# An antibody Fv against a VapC family toxin

The binder covers a mostly helical surface of a type II toxin-antitoxin system VapC family toxin from Ignavibacteriota, where nonpolar side chains lie among charged ones. All structures and binding effects here are computed, not measured.

Target: MKKIFADTVYWVALFNPKDALHRTALTSMSEHSDSIIVTTEAVLSEVLNQFSSYGVLWRTTVASEIENLFAQERIIIHSTSHNLFVQSLMLYKSRPDKNYSHVDCISMVVMKNENISEVLSSDRHFEQEGFTLLLR

Starting Fv: VH: QVQLQQSGPDVVRPGVSVKISCKGSGYIFTDYYLHWVKQSHAKSLEWIGVIRSYTGFIKYNQKFKGKAAITVDKSSSTAYLELARLTSEDSAIYYCASHDYPFILDYWGQGTSVTVSS VL: DIVLTQSPATLSVTPGDSVSLSCRASQTIGDDLHWYQQKSHESPRLLIKYASESASGIPSRFSGSGSGTDFTLSINSVETEDFGMYFCQQNYELPLTFGAGTKLELK

Here is the predicted structure of the unmutated complex.
Amino acid sequence: MKKIFADTVYWVALFNPKDALHRTALTSMSEHSDSIIVTTEAVLSEVLNQFSSYGVLWRTTVASEIENLFAQERIIIHSTSHNLFVQSLMLYKSRPDKNYSHVDCISMVVMKNENISEVLSSDRHFEQEGFTLLLR
Amino acid sequence: QVQLQQSGPDVVRPGVSVKISCKGSGYIFTDYYLHWVKQSHAKSLEWIGVIRSYTGFIKYNQKFKGKAAITVDKSSSTAYLELARLTSEDSAIYYCASHDYPFILDYWGQGTSVTVSS
Amino acid sequence: DIVLTQSPATLSVTPGDSVSLSCRASQTIGDDLHWYQQKSHESPRLLIKYASESASGIPSRFSGSGSGTDFTLSINSVETEDFGMYFCQQNYELPLTFGAGTKLELK
Repeated sequence: MKKIFADTVYWVALFNPKDALHRTALTSMSEHSDSIIVTTEAVLSEVLNQFSSYGVLWRTTVASEIENLFAQERIIIHSTSHNLFVQSLMLYKSRPDKNYSHVDCISMVVMKNENISEVLSSDRHFEQEGFTLLLR
Repeated sequence: QVQLQQSGPDVVRPGVSVKISCKGSGYIFTDYYLHWVKQSHAKSLEWIGVIRSYTGFIKYNQKFKGKAAITVDKSSSTAYLELARLTSEDSAIYYCASHDYPFILDYWGQGTSVTVSS
Repeated sequence: DIVLTQSPATLSVTPGDSVSLSCRASQTIGDDLHWYQQKSHESPRLLIKYASESASGIPSRFSGSGSGTDFTLSINSVETEDFGMYFCQQNYELPLTFGAGTKLELK
């Protein structure tokens, strides 16, 4: 089965119907229903942070949605680890001219290690590192 | 053009179970939050629960835990509400309702009447 | 659970009248309140979302206002097709809850 990476932009758009990319995320989810979705705990932490001030319903809904992702067989969530952190820090250091966050670097390292070339994101940082954006 | 088509009315004896269906068109059941609502008579509405099949998200009103079970068959775009061990208090109209935004009920089925008679 | 109290229970009006329906929440819920219409033998229909935003295709004579605990649905110049039940619903937290409804009927 084909593997694609899902970035913070995808999950936020999927969970929040008012997001400008909501319809695009729903369409992408349907179009890639036979793919394995790969993401990271670092990405999911960013999603939780994005909704942290949205009130009781949003905080509990997003938390429950993320818990359910861990149960899905076609969704692979890479755990945080010291080794992954260090590999990502090395990428961060080696691209001093880019504005990649460390979370971006974690995602890119996972994508390289898993031989994934396509990402559910609109973030041009992935394009700058040679990946193909699926949310454009 | 979201349309929700529910199964027809049921008249059943106390103690049995019933299973109500709600069929949608398009992408509604893979993408949207689907809710079930009970109306005991024309004025009283109670939320039963919600499912979103892609993520496996499901939540129930505490009042209906052990009474209601919500499932989805993605291949037929059909949601189900199963009600267990029926009593006369379960006699009501049951609606499915949906929206892509969580917890607003924009698209409603036509309702399914369940009558529990001895 | 958040209790929504609607008043009055019944409004008897003549077409052309303007009316206001009240919904009071048992705690502050911001603007997380929605209004539905249910005509006889029909499913509920969303009228107003988030206290004041009209749903798609809703006539302009329907408007909503309020925040916190006190909410109002206003109908300017009631038409014969407007008779029926009106419910408020909150989505501030689970479980979702509804008011008991206000019946709008011909005087």

H: and L: mark the binder's heavy and light chains, each numbered sequentially. Unprefixed residues belong to the target. Each variant is compared with the parent sequence, the best design so far.

## CDR-H2 and CDR-H3

What does H:R52→I do to a CDR-H2 arginine that forms a salt bridge with E65?

Prediction: It is expected to hurt, and no reliable pose emerges. Isoleucine probably gives up the charge pair without enough reach to compensate.

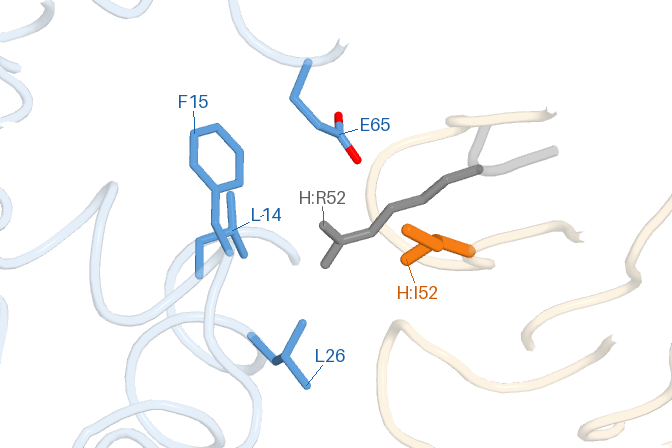
H:R52→I near L14, F15 and E65, with the old side chain gray, the new one orange and target residues blue. The close-ups each come from a single predicted structure, whose polar contacts are dashed; the text follows the consensus of the predictions, so the two can differ.

What about H:Y101→F in CDR-H3, where tyrosine lies against K18 and W58?

Prediction: This variant is predicted to bind better and becomes the parent sequence. Phenylalanine meets P17, W58 and T61, although H:P102 loses P17. These largely nonpolar surroundings may favor a ring without a hydroxyl.

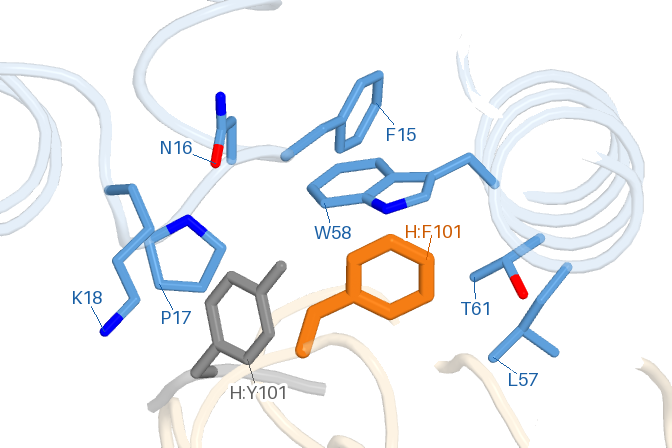
H:Y101→F with P17, K18, W58 and T61.

How do H:R52→N, H:I104→G and L:E93→Q fare together? The arginine bonds to E65 and the L14 backbone, H:I104 has no steady contact, and L:E93 grazes V56 and L57.

Prediction: They are expected to hurt greatly, leaving the pose uncertain. Losing the arginine's bonds may contribute, but the changes cannot be separated.

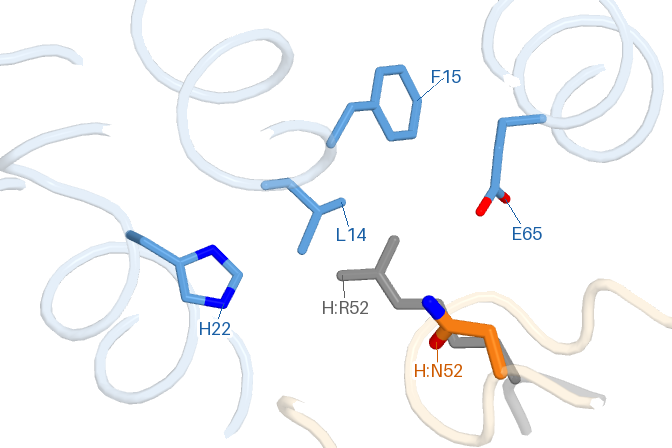
H:R52→N laid onto the earlier design's pose, near L14, F15 and E65.

## CDR-H1 and CDR-H2

What follows from H:D31→L, H:Y33→T and H:Y54→V? H:D31 touches L26, H:Y33 hydrogen-bonds to E65, and H:Y54 bonds to Y10 while contacting L14, L26 and M29.

Prediction: Worse binding is predicted, with no dependable placement. Shrinking both tyrosines plausibly removes packing and hydrogen bonds at once.

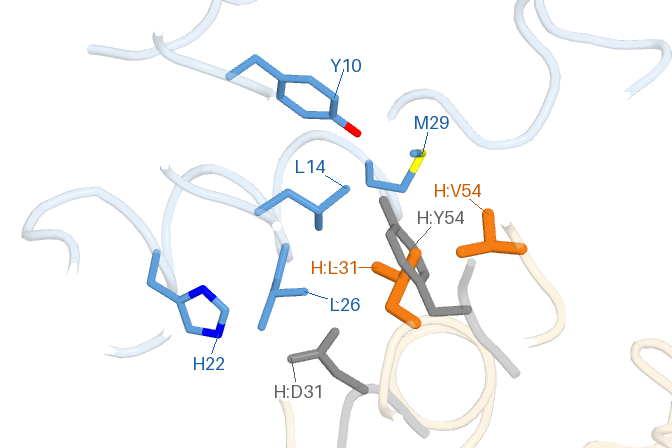
H:Y54→V and H:D31→L with Y10, L14, L26 and M29.

Does H:F57→Y matter, on a ring resting against T61, S64 and E65?

Prediction: Binding is expected to stay about the same, and the change is not kept. Tyrosine touches the same residues, so its hydroxyl apparently adds little.

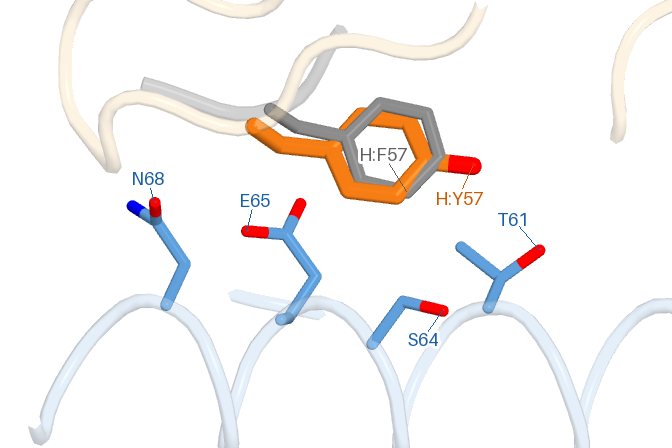
H:F57→Y beside T61, S64 and E65.

What comes of H:I28→N, H:R52→W and H:Y54→L? H:I28 touches L26, H:R52 bonds to L14 and E65, and H:Y54 contacts Y10, L14, L26 and M29.

Prediction: The trio is predicted to stabilize the complex greatly, and all three enter the parent sequence. Tryptophan spreads across L14, F15, L26 and E65, leucine keeps only M29, and asparagine has no steady contact. Broad nonpolar packing may outweigh the lost salt bridge, though this variant isolates no single change.

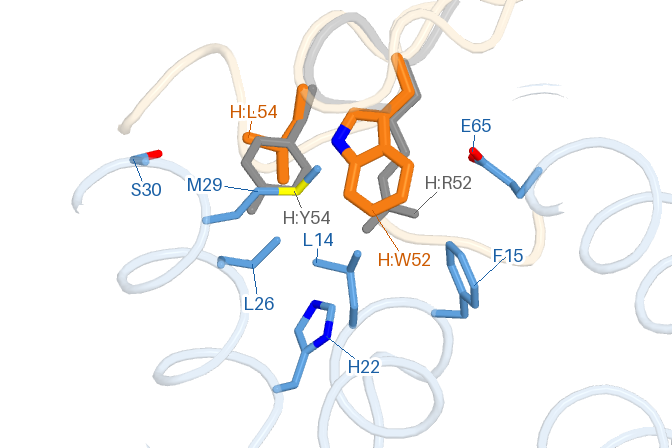
H:R52→W and H:Y54→L among L14, F15, L26, M29 and E65.

How does H:D31→G fare, now that the aspartate forms a salt bridge with R23 and rests on L26?

Prediction: It is expected to hurt badly. Glycine only brushes H22 and L26, and H:W52 loses L26, despite some new contacts elsewhere. The charge pair probably anchors this edge of the interface.

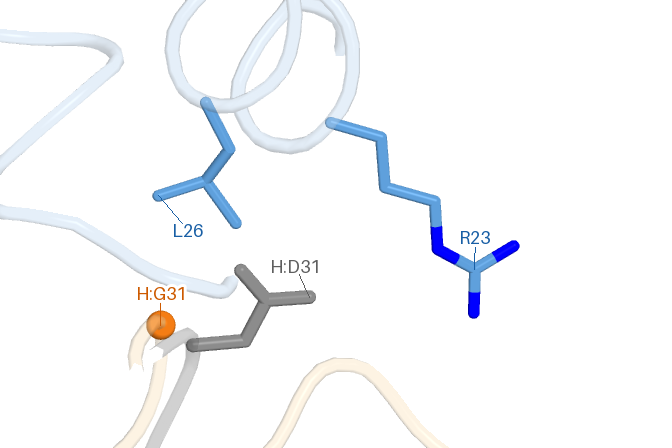
H:D31→G beside R23 and L26.

## CDR-H3 and its neighbors

What happens with H:D100→E, L:D32→Y and L:E93→Q? H:D100 touches P17, L:E93 touches V56, and L:D32 has no steady partner.

Prediction: Much worse binding is predicted. L:Y32 hydrogen-bonds to the backbone of target Y54, but the other two new residues make only glancing contact. H:F101 loses L57 and W58, suggesting that the combination disturbs central packing.

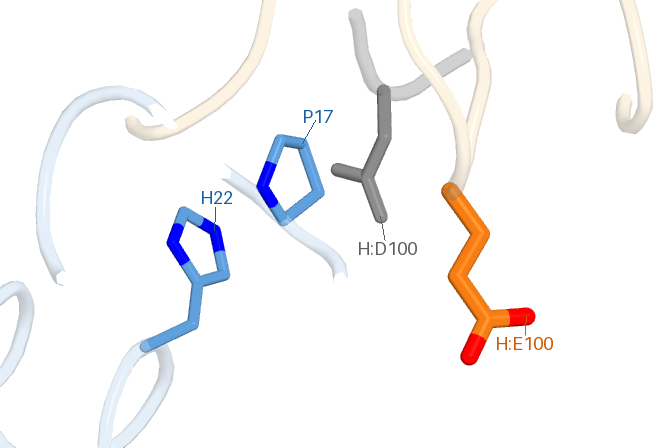
H:D100→E near P17 and H22.

And H:W52→R, H:F57→Y and H:D100→E together? H:W52 covers L14, F15, L26 and E65, H:F57 lies on T61, S64 and E65, and H:D100 meets P17.

Prediction: These are predicted to destabilize the complex strongly. Arginine pairs with E65, tyrosine keeps the ring's contacts, and glutamate skims P17 and H22. The tryptophan's packing and the salt bridge from H:D31 to R23 both disappear, which may explain the cost.

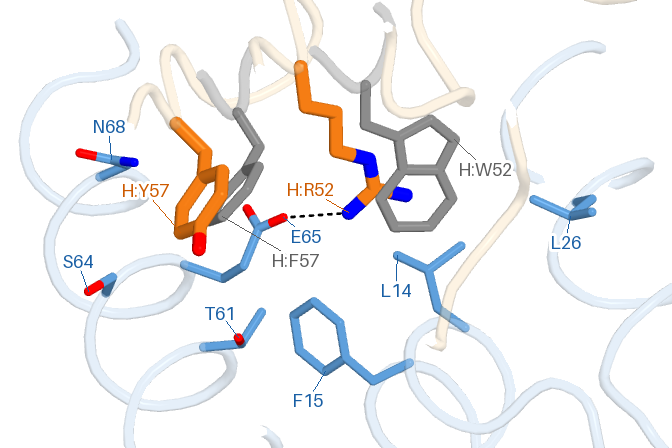
H:F57→Y and H:W52→R with L14, F15, T61 and E65.

What does H:H99→S do at a position without steady target contact?

Prediction: It is expected to help and joins the parent sequence. Serine makes no steady contact either. H:F103 gains T61, while H:T55 and L:E93 lose contacts. The contacts do not explain the result, though a smaller residue might let CDR-H3 settle differently.

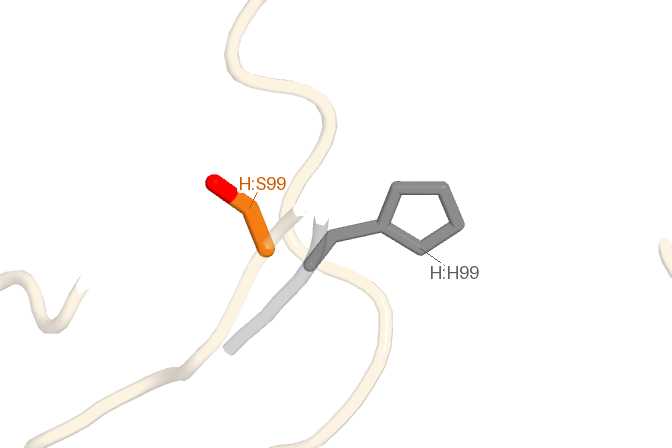
H:H99→S, with no target residue close enough to draw.

## The helix bearing T61 and E65

How does H:F57→R fare in place of the ring on T61, S64 and E65?

Prediction: The variant is predicted to bind far worse and has no trustworthy pose. Although E65 is acidic, a flexible cation seems a poor substitute for a flat ring.

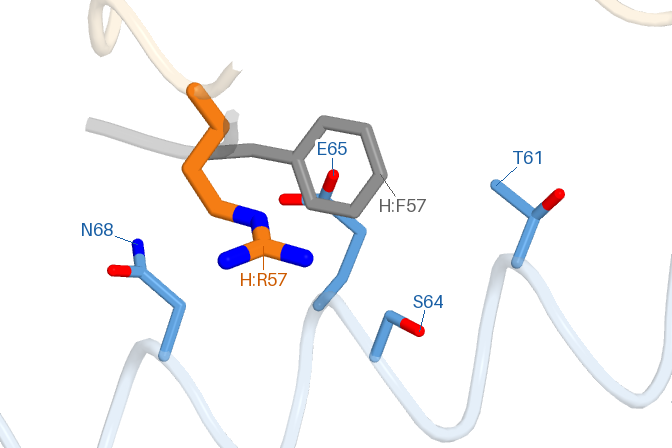
H:F57→R near T61, S64 and E65.

What about H:F57→K, H:D100→I and H:F103→N? H:F57 lies on that same helix, H:D100 touches P17, and H:F103 contacts L57 and T61.

Prediction: The set is expected to hurt severely, and its placement is unresolved. Removing two packing rings is a likely cause, but each change's share is unknown.

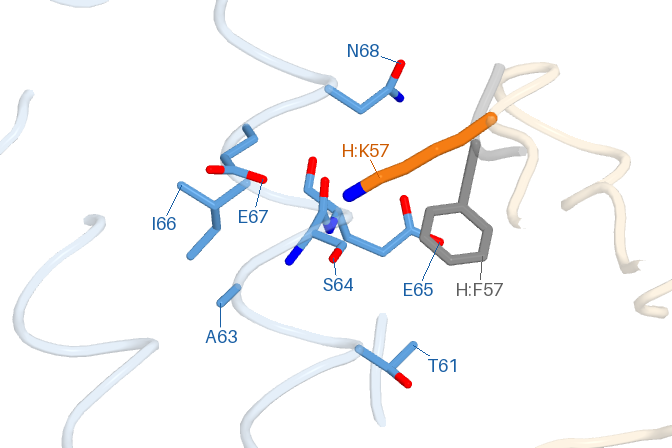
H:F57→K laid onto the earlier design's pose, near T61, S64 and E65.

What does H:W52→R do alone, replacing the ring over L14, F15, L26 and E65?

Prediction: It is predicted to destabilize the complex markedly. Arginine regains the E65 salt bridge but lacks the nonpolar contacts, and H:D31 loses R23. This isolates the tryptophan's value, which probably lies in its broad surface.

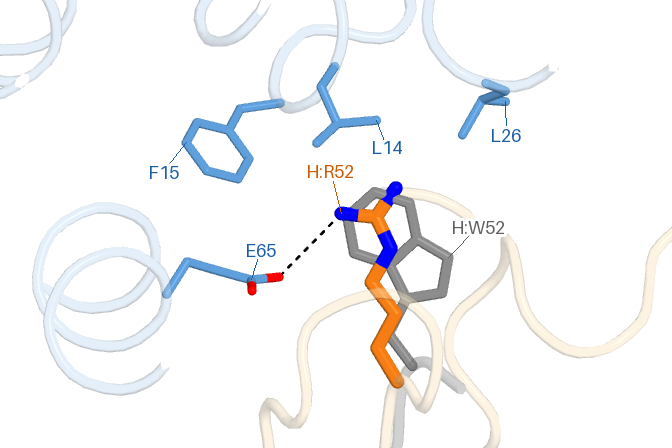
H:W52→R with L14, F15, L26 and E65.

How does H:F57→N compare with phenylalanine on T61, S64 and E65?

Prediction: It is expected to hurt. Asparagine hydrogen-bonds to S64 and E65 and touches N68, but leaves T61, and H:Y33 loses its bond to E65. The new bonds apparently cannot replace aromatic packing.

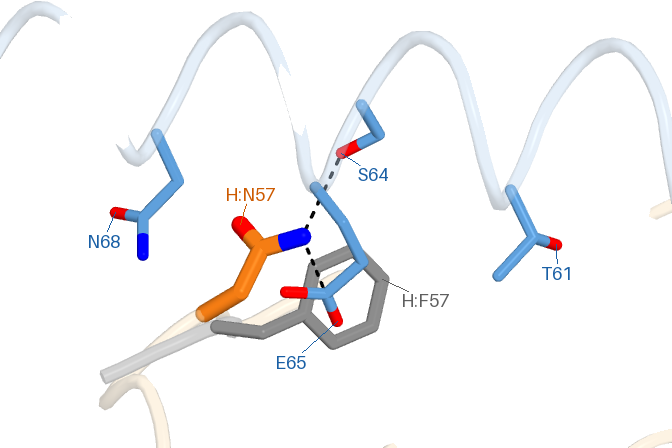
H:F57→N beside T61, S64, E65 and N68.

## Around W58 and L26

What results from H:F101→Y, where the ring contacts P17, L57, W58 and T61?

Prediction: Binding is predicted to worsen. Tyrosine retains most of the packing and hydrogen-bonds to the L57 and W58 backbone. Those bonds may not repay the cost of taking its hydroxyl out of water.

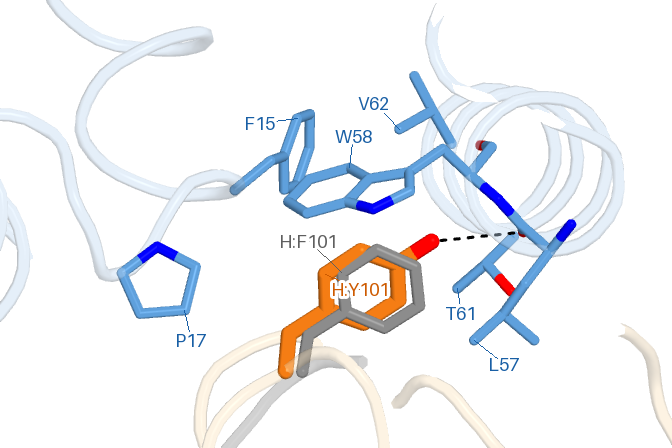
H:F101→Y among P17, L57, W58 and T61.

How do H:D31→L, H:W52→I and H:F103→Y fare? H:D31 meets R23 and L26, H:W52 spans L14, F15, L26 and E65, and H:F103 touches L57 and T61.

Prediction: Together they are expected to hurt greatly, and no pose is convincing. Losing both the salt bridge and the tryptophan could account for this, leaving the effect of H:F103→Y unknown.

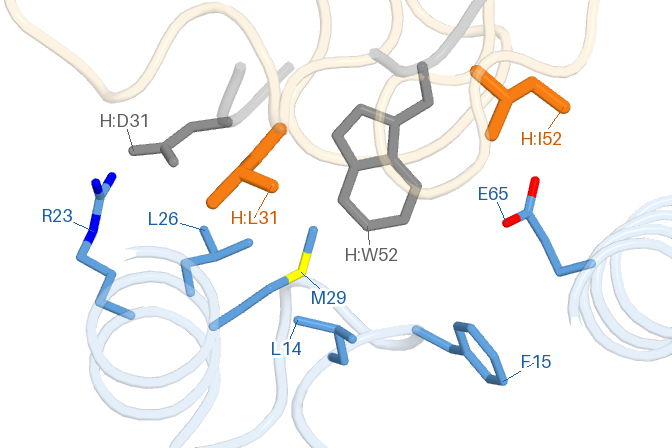
H:W52→I and H:D31→L near L14, F15, R23 and L26.

What does H:P102→I do where proline sits against W58?

Prediction: It is predicted to destabilize the complex. Isoleucine still touches W58, but H:F101 trades L57 for F15 and V62, and H:F103 loses T61. Proline's rigidity may hold the flanking rings in place.

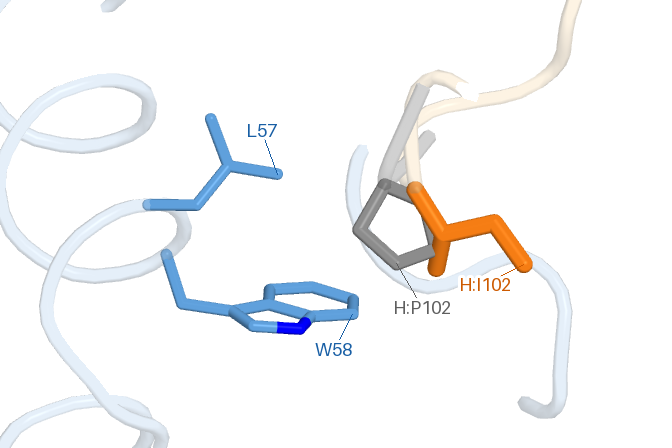
H:P102→I beside L57 and W58.

## The whole interface

The best design carries H:I28→N, H:R52→W, H:Y54→L, H:H99→S and H:Y101→F. It is predicted to bind far better than the start, with a confidently modelled interface.

Final Fv: VH: QVQLQQSGPDVVRPGVSVKISCKGSGYNFTDYYLHWVKQSHAKSLEWIGVIWSLTGFIKYNQKFKGKAAITVDKSSSTAYLELARLTSEDSAIYYCASSDFPFILDYWGQGTSVTVSS VL: DIVLTQSPATLSVTPGDSVSLSCRASQTIGDDLHWYQQKSHESPRLLIKYASESASGIPSRFSGSGSGTDFTLSINSVETEDFGMYFCQQNYELPLTFGAGTKLELK

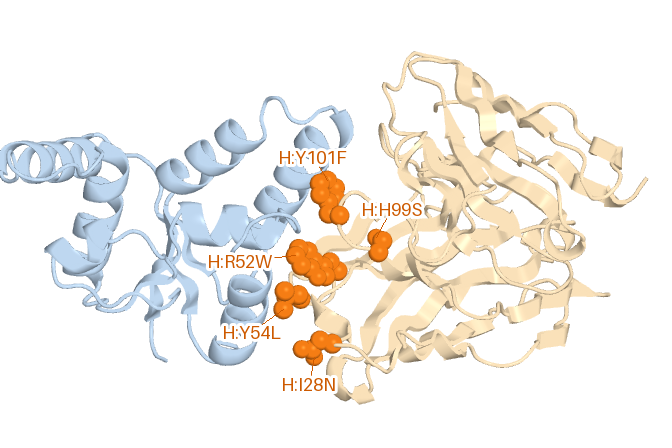
The final complex, with the target pale blue, the binder pale orange and side chains that differ from the start as orange spheres.

The predictions favor aromatic packing: tryptophan at H:52 over L14, F15 and L26, phenylalanine or tyrosine at H:57 along T61 to E65, and phenylalanine at H:101 against P17 and W58. They also favor proline at H:102, serine over histidine at H:99, and aspartate at H:31 facing R23.

In the final model, H:Y33 and H:T55 hydrogen-bond to E65, H:L54 covers M29, and H:F103, L:Y92 and L:L94 gather around V56 and L57, though none of these is tested alone.

The changes to avoid, by these predictions, are trading the rings at H:52 or H:57 for charged or small polar side chains, adding a hydroxyl at H:101, and stripping the side chain from H:31.